Designing a nanobody against a Nitrososphaera Roadblock/LAMTOR2 domain protein

This site on a Roadblock/LAMTOR2 domain-containing protein from Nitrososphaera sp. posed a mixed chemical problem. Hydrophobic side chains lay beside a basic stretch and exposed backbone, so a binder had to cover nonpolar surface while satisfying nearby charges and hydrogen-bonding groups. Nothing here was measured: every structure and outcome is a computed prediction.

Target: MAGKNGLCEKIGEMRNVQAVFLVHDGSIVQWKARRGVRTPSPEQMDNVVVQRHMILALARAHEGFLGKFHYNLSRYDDSDILLFDTPAGKKSMLMVMVKKPYELDGLLHEIRGALRDY

Starting nanobody: QVQLQESGGGLVQAGGSLRLSCAASGRTNNIAAMAWFRQTPGKEREFVAAIDWFTKKTLYADSVKGRLTISRGNAKNTVSLQMNVLKPDDTAVYYCAAKEDSDDDDYDYWGQGTQVTVSS

In silico complex, binder last:
């Protein structure tokens, strides 16, 4: 199924990362979750993908006067959801679920490093 | 914590078709992939097909490529195995299986199996 050298495999091994999904053109093309981590159903995830793409689209709309968009963070009681653009363009998105507590700036640095090598 | 129930098995003539279904219930929010295996008496259980839970990418045994198709079923938490151009060699008990970790080779949950018999 997924290869051990894929982007989601690399990010999925990072400290506190619980799940990661790589989306291209509305479809999940790679993912990794730690054993036992709860994920939405595939039907729910289809909706989540659309909704998260809308979040990125709204954030990008401000680049003309705010500069380049880097990431979005949605913070929940136990976890954060991080959203990133990928080098594959505007139809691509990386979604990362991270268990709190963690060091945000350090993790962002690691994830963005993995994305540059992608 | 995941229960799997197969359905759709039965007797069919060679060249015919059959559609198997597997419903997952219980704690299904940990599933990474589902698969079909089959077994004939006196032989080891044989992998047939698998589907990744989110990417929907499929993998098939060489012996069934082009004839059997695994897909997500229409009902929630189901997978199907469409079996076409059936041969007597396809006669077996077909088992549904699910795993929680895409990196593992082993499947964590198994159904009771459904008999498929292909007559000449």
């Amino acid at each position: 199924m997924a290869g051990k050298n894929g982007l989601c495999e690399k990010i999925g091994e990072m400290r506190n990362v619980q799940a990661v999904f790589l989306v291209h053109d509305g479809s999940i093309v790679q993912w990794k979750a730690r054993r036992g981590v709860r994920t939405p159903s595939p039907e729910q995830m289809d909706n989540v993908v659309v909704q998260r793409h809308m979040i990125l689209a709204l954030a990008r709309a401000h680049e003309g006067f705010l500069g380049k968009f880097h990431y979005n963070l949605s913070r929940y009681d136990d976890s954060d959801i991080l959203l990133f653009d990928t080098p594959a363009g505007k139809k691509s998105m990386l979604m990362v679920m991270v268990k709190k507590p963690y060091e945000l700036d350090g993790l962002l640095h690691e994830i963005r490093g993995a994305l540059r090598d992608y | 914590q995941v229960q799997l129930q197969e359905s759709g098995g039965g007797l069919v003539q060679a060249g015919g078709s059959l559609r198997l279904s597997c419903a997952a219930s219980g704690r299904t929010n940990n599933i990474a992939a589902m698969a079909w295996f089959r077994q004939t008496p006196g032989k080891e259980r044989e992998f047939v097909a698998a589907i990744d839970w989110f990417t929907k990418k499929t993998l098939y045994a060489d012996s069934v490529k082009g004839r059997l198709t695994i897909s997500r079923g229409n009902a929630k938490n189901t997978v199907s195995l469409q079996m076409n151009v059936l041969k007597p060699d396809d006669t077996a008990v077909y088992y549904c299986a699910a795993k929680e970790d895409s990196d593992d080779d082993d499947y964590d949950y198994w159904g009771q199996g459904t008999q498929v018999t292909v007559s000449s």

Numbering is sequential along each chain, not by an antibody scheme. All mutations were in the nanobody, and each step was compared with the baseline, the best design up to that point.

1. Arg27 to Trp (CDR1) was combined with Ala50 to Trp and Trp53 to Ile (CDR2). Arg27 had grazed target Arg38, Ala50 had grazed target Met1, and Trp53 had rested on target Pro42. Predicted binding was essentially unchanged, and the baseline stayed. Trp27 and Ile53 both lay against that proline, while Trp50 found no lasting partner. The added aromatic bulk apparently offered no net benefit.

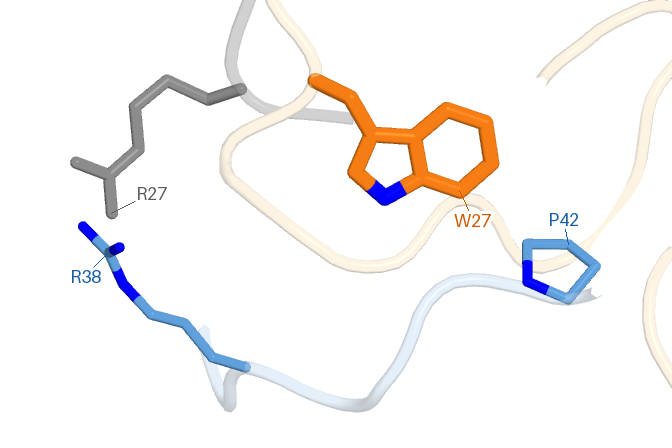
Arg27 to Trp near target Arg38 and Pro42, with the old side chain gray, the new one orange and target residues blue. Only one of the repeated predictions is pictured each time, with dashes for its possible hydrogen bonds; a bond that most other predictions lack is treated as absent in the text.

2. The mutations were Thr28 to Phe and Asn30 to Ser in CDR1, and Ser102 to Gln in CDR3. Only Asn30 had made a steady contact, with target Gly36. Predicted affinity rose, and this became the baseline. Gln102 lay along target Trp31 and Lys32 and hydrogen-bonded to the backbone of target Trp31 and Ala33. Ser30 met target Thr39, while Phe28 remained unengaged. Glutamine's longer reach to the strand was a plausible source of the gain, though it was not tested alone.

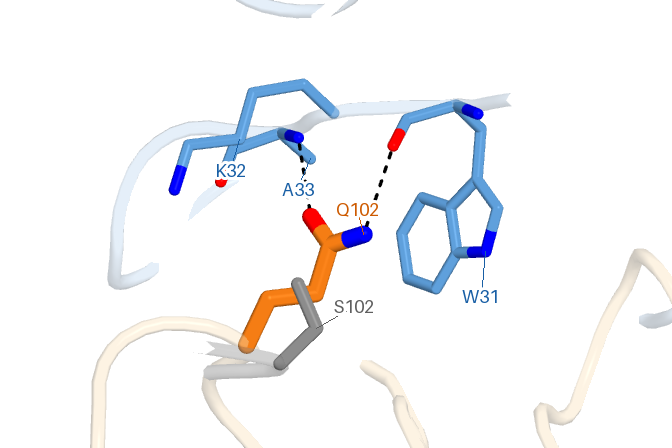
Ser102 to Gln beside target Trp31, Lys32 and Ala33.

3. Gln102 to Ile and Asp103 to Glu altered CDR3. Gln102 had bonded to the target strand, and Asp103 had formed a salt bridge with target Lys32, close to the like charge of target Glu9. The variant ranked far worse. Ile102 touched target Met1 instead, and Glu103 lay against target Lys4 and Glu9 without the bridge. Isoleucine has no side-chain amide for hydrogen bonding, and the longer acid probably still faced repulsion.

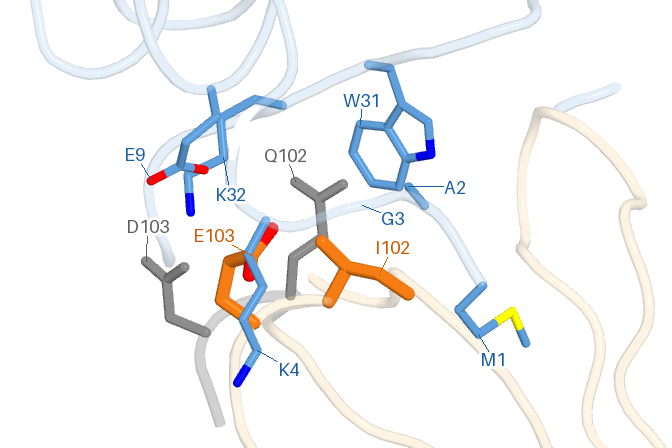
Gln102 to Ile and Asp103 to Glu among target Met1, Lys4, Glu9, Trp31 and Lys32.

4. Ser30 to Gly and Asp103 to Asn changed the residues that met target Thr39 and Lys32, respectively. The model saw little difference, so the baseline was kept. Both replacements only brushed the target. Neutralizing Asp103 may have traded attraction to target Lys32 for relief from target Glu9.

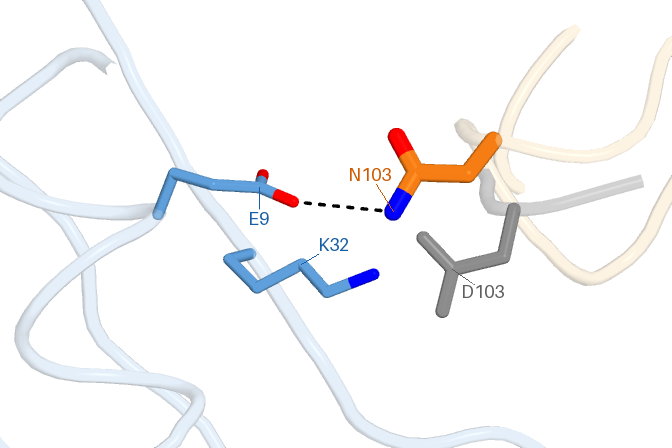
Asp103 to Asn near target Glu9 and Lys32.

5. Asn29 to Ile and Ala32 to Val made CDR1 more hydrophobic. Asn29 had hydrogen-bonded to the backbone of target Gly36, and Ala32 had touched target Trp31. Predicted binding improved greatly, and both mutations were carried forward. Val32 kept the tryptophan contact, and the backbones of Ile29 and Ile31 bonded to target Thr39. Phe28 now reached target Arg38, and Ser30 shifted to target Gly36. Since Ile29 bonded through its main chain, the new side chains may have helped by shaping the loop.

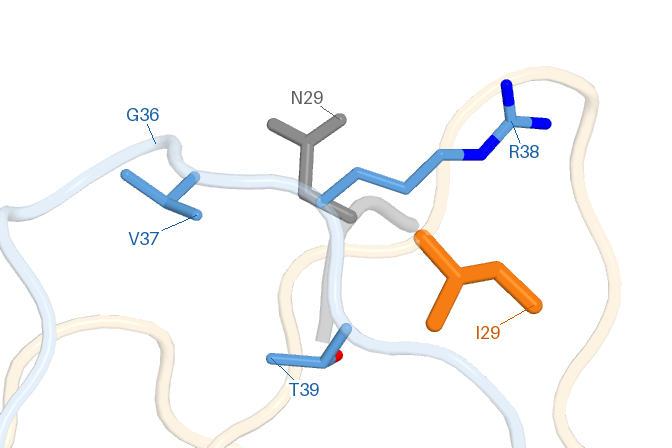
Asn29 to Ile beside the target loop from Gly36 to Thr39.

6. Phe28 to Thr, Ser30 to Asn and Gln102 to Ser restored the starting residues at positions that contacted target Arg38, Gly36 and the Trp31 to Ala33 strand, respectively. The result was far less likely to bind, by the model, and was set aside. No reliable binding arrangement emerged. Ile29 and Val32 thus seemed to need at least part of step 2.

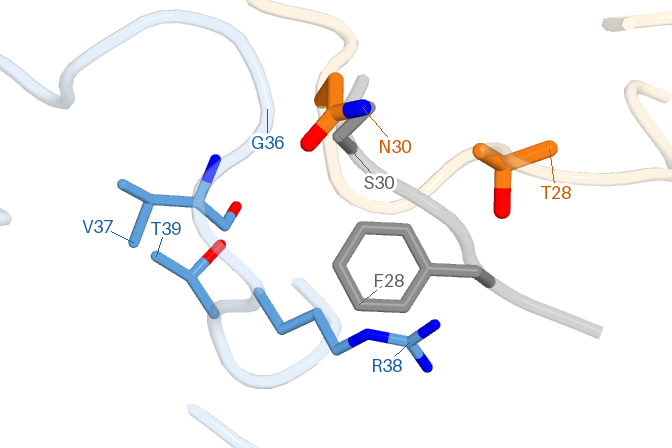
Phe28 to Thr and Ser30 to Asn near target Gly36, Val37, Arg38 and Thr39.

7. Ile29 to Ser was paired with Asp103 to Thr. The old residues had bonded to target Thr39 and bridged to target Lys32, respectively. Predicted affinity fell sharply, and the model could not place the nanobody with confidence. Because step 4 had tolerated losing the charge at 103, suspicion leaned toward Ser29, although threonine's branching could also have mattered.

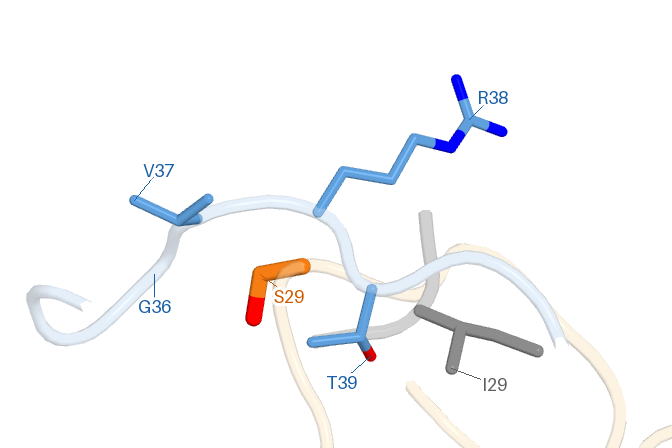
Ile29 to Ser, laid onto the baseline's pose, near target Gly36 to Thr39.

8. Ser30 to Glu, Ile31 to Phe and Asp104 to Ser came together. Ser30 had touched target Gly36, Ile31 had bonded to target Thr39, and Asp104 had bridged to target Arg35. The combination was computed to be unfavorable. Glu30 gained contact with target Arg38 and hydrogen bonds to target Thr39, but Phe31 merely skimmed target Trp31 and Ser104 was unengaged. Ile29 lost its backbone pairing, and Trp53 and Phe54 lost target Pro40. The new bonds probably did not repay that disturbance.

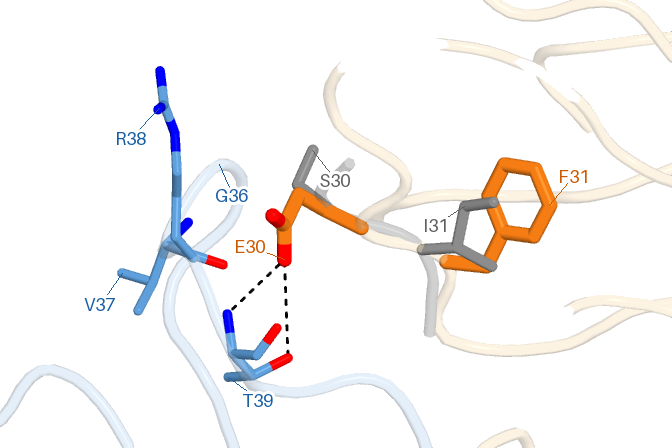
Ser30 to Glu and Ile31 to Phe beside target Gly36 to Thr39.

9. This step made Phe28 to Lys, Ile29 to Leu and Phe54 to Leu. The first two positions had engaged target Arg38 and Thr39. Phe54, in CDR2, had nestled among target Phe21, Ile28, Trp31, Thr39, Pro40, Pro42 and Met45. Predicted binding was much reduced, with no trustworthy complex to inspect. Leucine might have underfilled that hydrophobic patch, and lysine might have been repelled by the arginine, but the causes could not be separated.

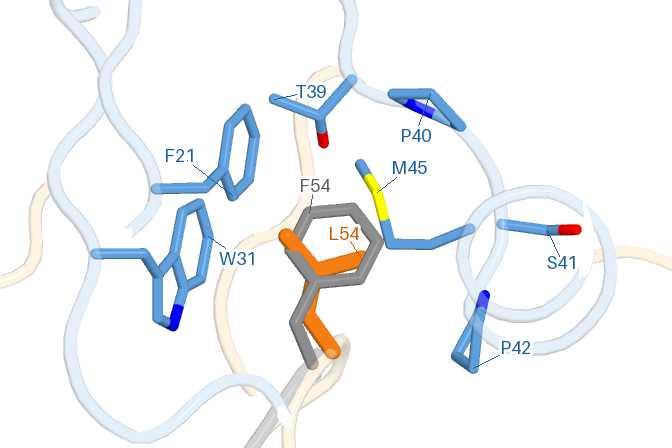
Phe54 to Leu among target Phe21, Trp31, Thr39, Pro40, Pro42 and Met45.

10. Thr55 to Ser and Asp101 to Arg changed a CDR2 residue lying against target Ile28 and Val29 and a CDR3 acid paired with target Arg35. This design ranked far below the baseline. Ser55, a methyl group smaller, made only glancing contact. Arg101 put positive charge beside target Arg35, and Asp108 lost its bridge to that arginine. Repulsion and looser packing both likely contributed.

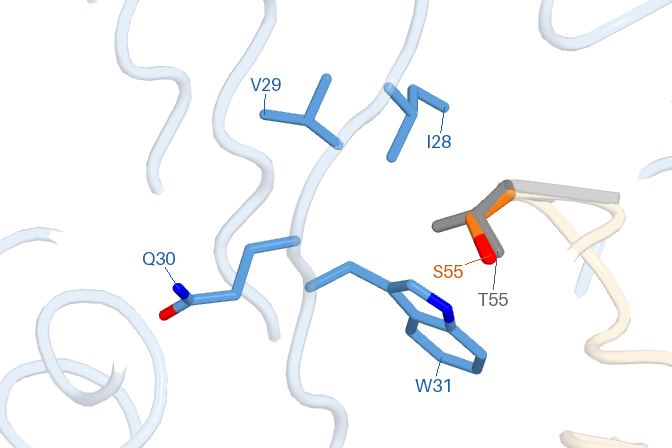
Thr55 to Ser near target Ile28, Val29, Gln30 and Trp31.

11. Ile29 to Val accompanied Asp101 to Leu, at positions that had bonded to target Thr39 and Arg35, respectively. Predicted affinity dropped steeply. Val29 had no persistent contact, and Leu101 touched target Gly36 in place of the salt bridge. The hydrogen bonds from Ile31 to target Thr39 and Trp53 to target Pro40 also vanished, suggesting that the effect spread across the loops.

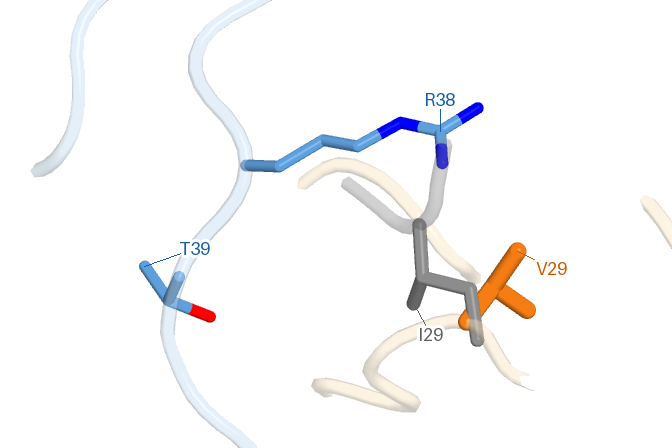
Ile29 to Val near target Arg38 and Thr39.

12. Ser30 to Asn was joined by Glu100 to Asp. Ser30 had contacted target Gly36, while Glu100 had lain against target Arg35 and bridged to it. The model judged binding much less likely. Asp100 kept the bridge but not the close packing, and Asn30 only grazed the target loop. Ile29 and Ile31 lost their backbone bonds to target Thr39. The shorter acid may have pulled the nanobody out of alignment.

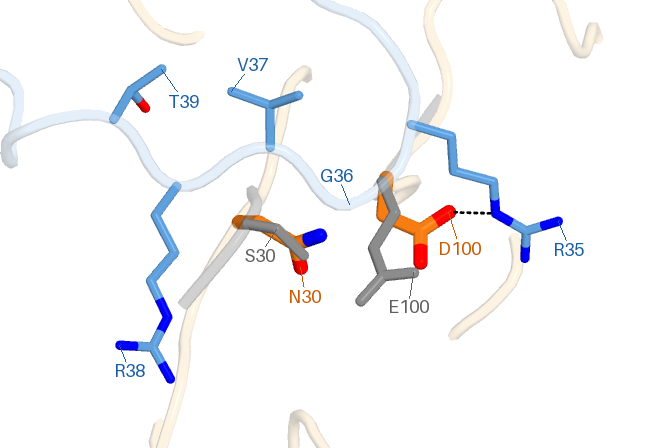
Ser30 to Asn and Glu100 to Asp beside target Arg35 to Thr39.

13. Lys56 to Arg and Gln102 to Pro replaced a CDR2 residue bridged to target Asp46 and the glutamine bonded to the target strand. The pair proved strongly unfavorable in the calculation. Arg56 preserved the bridge, whereas Pro102 only brushed target Lys32, and contacts with target Thr39 and Pro40 were lost elsewhere. Proline, rigid and unable to donate a hydrogen bond, was the likelier cause.

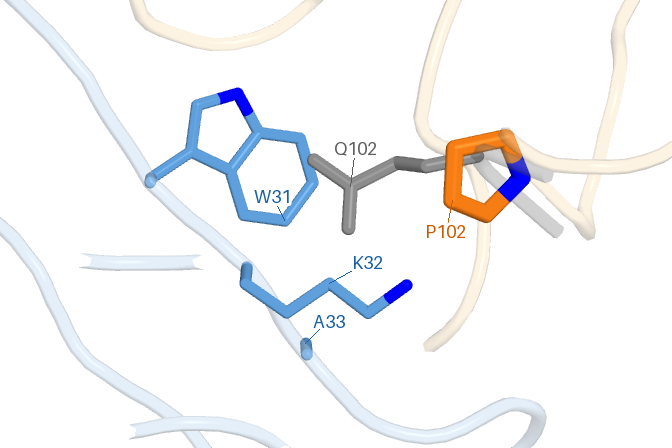
Gln102 to Pro beside target Trp31, Lys32 and Ala33.

14. Ser30 to Val and Asp103 to Tyr put larger residues where the baseline met target Gly36 and Lys32. The ranking was far worse, and the placement of the nanobody became uncertain. Crowding was possible at either position, but no contacts were available to explain the result.

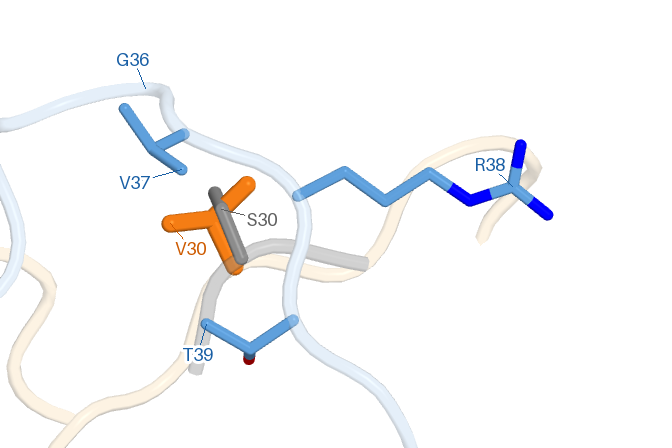
Ser30 to Val near target Gly36 to Thr39.

15. Lys56 to Gly and Asp104 to Ser changed residues that had formed salt bridges with target Asp46 and Arg35, respectively. Predicted binding improved, making this the new baseline. Neither replacement held a steady contact, so the contacts did not explain the gain. Glycine may have eased the CDR2 turn, and target Arg35 still had Glu100, Asp101 and Asp108 as partners.

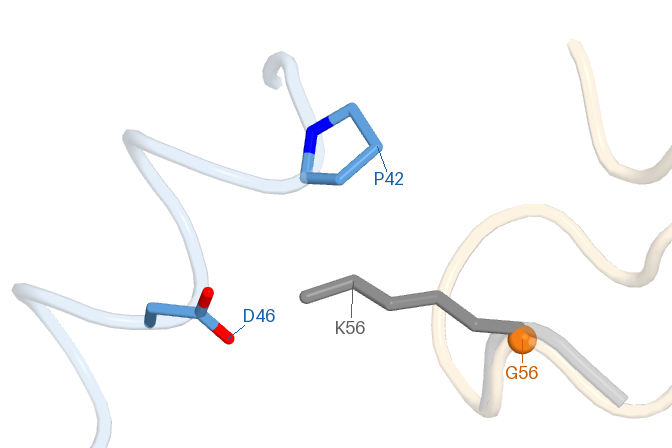
Lys56 to Gly near target Pro42 and Asp46.

16. Ser30 to Asn was tried with Asp108 to Gln in CDR3. The old residues had touched target Gly36 and bridged to target Arg35. Predicted affinity held about level, and the baseline stood. Asn30 lightly touched the target loop, and Gln108 disengaged. This bridge seemed dispensable, and the tolerance of Asn30 pointed toward Asp100 as the trouble in step 12, albeit on a different baseline.

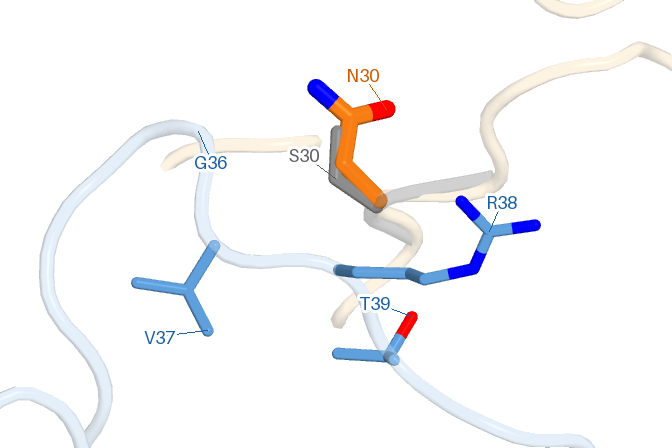
Ser30 to Asn near target Gly36, Val37, Arg38 and Thr39.

17. The mutations were Phe28 to Leu, Ser30 to Gln and Phe54 to Thr. Phe28 had covered target Gly36 and Arg38, Ser30 had touched the same glycine, and Phe54 had occupied the hydrophobic patch. Binding became far less likely, by the model, which settled on no dependable complex. A small, polar threonine would probably leave much of the patch uncovered, though the CDR1 changes could have contributed.

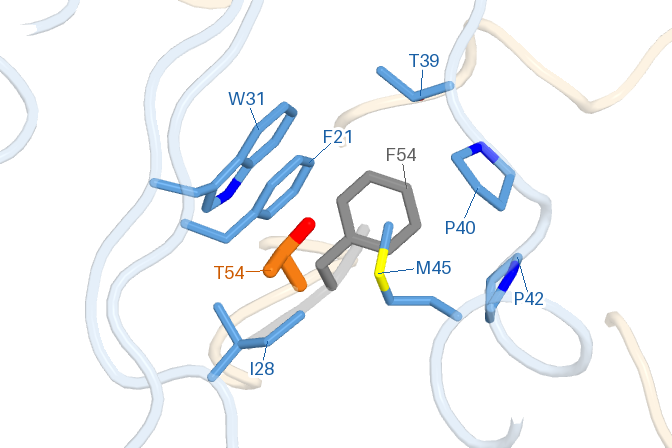
Phe54 to Thr among target Phe21, Ile28, Trp31, Pro40, Pro42 and Met45.

18. Ser30 to Tyr and Lys57 to Trp introduced aromatics in CDR1 and CDR2. Ser30 had sat against target Gly36, and Lys57 had hydrogen-bonded to the backbone of target Val29. Predicted binding was greatly reduced, and no convincing arrangement was found. Either ring might have crowded a close approach to the target's backbone.

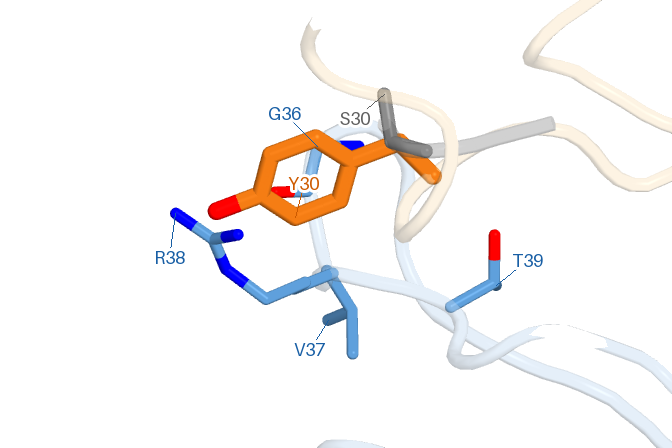
Ser30 to Tyr, laid onto the baseline's pose, near target Gly36 to Thr39.

The best design overall came from step 15 and also carried the mutations of steps 2 and 5. It ranked far above the start, with a confidently predicted interface.

Final nanobody: QVQLQESGGGLVQAGGSLRLSCAASGRFISIVAMAWFRQTPGKEREFVAAIDWFTGKTLYADSVKGRLTISRGNAKNTVSLQMNVLKPDDTAVYYCAAKEDQDSDDYDYWGQGTQVTVSS

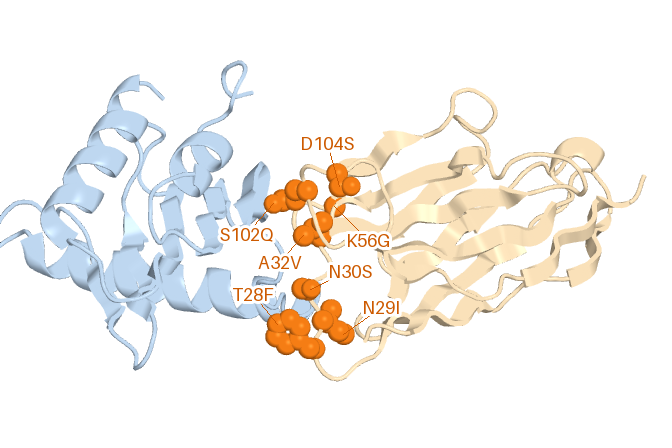
The final complex, with the target pale blue, the nanobody pale orange and side chains that differ from the start as orange spheres.

Because mutations always came in groups, the preferences of single positions remained inferences. The predictions favored an aromatic Phe54 in the target's hydrophobic patch around Phe21, Trp31 and Met45, flanked by Trp53 and Thr55, with Lys57 bonding to the backbone of target Val29. In CDR1 they favored Phe28 against target Arg38, Val32 against target Trp31, and Ile29 and Ile31 presenting backbone to target Thr39. Position 30 suited a small residue such as serine, with glycine and asparagine tolerated in some combinations. In CDR3 they favored the long, polar Gln102 on the target strand, and the acids Glu100 and Asp101 at target Arg35.

Not every salt bridge was needed: the charges at 56, 103, 104 and 108 could each be given up in some combination. The predictions disfavored designs that shrank Phe54, replaced Ile29 or Gln102, added bulk at 30 or 103, put positive charge beside target Arg35, or broke the backbone pairing between CDR1 and target Thr39.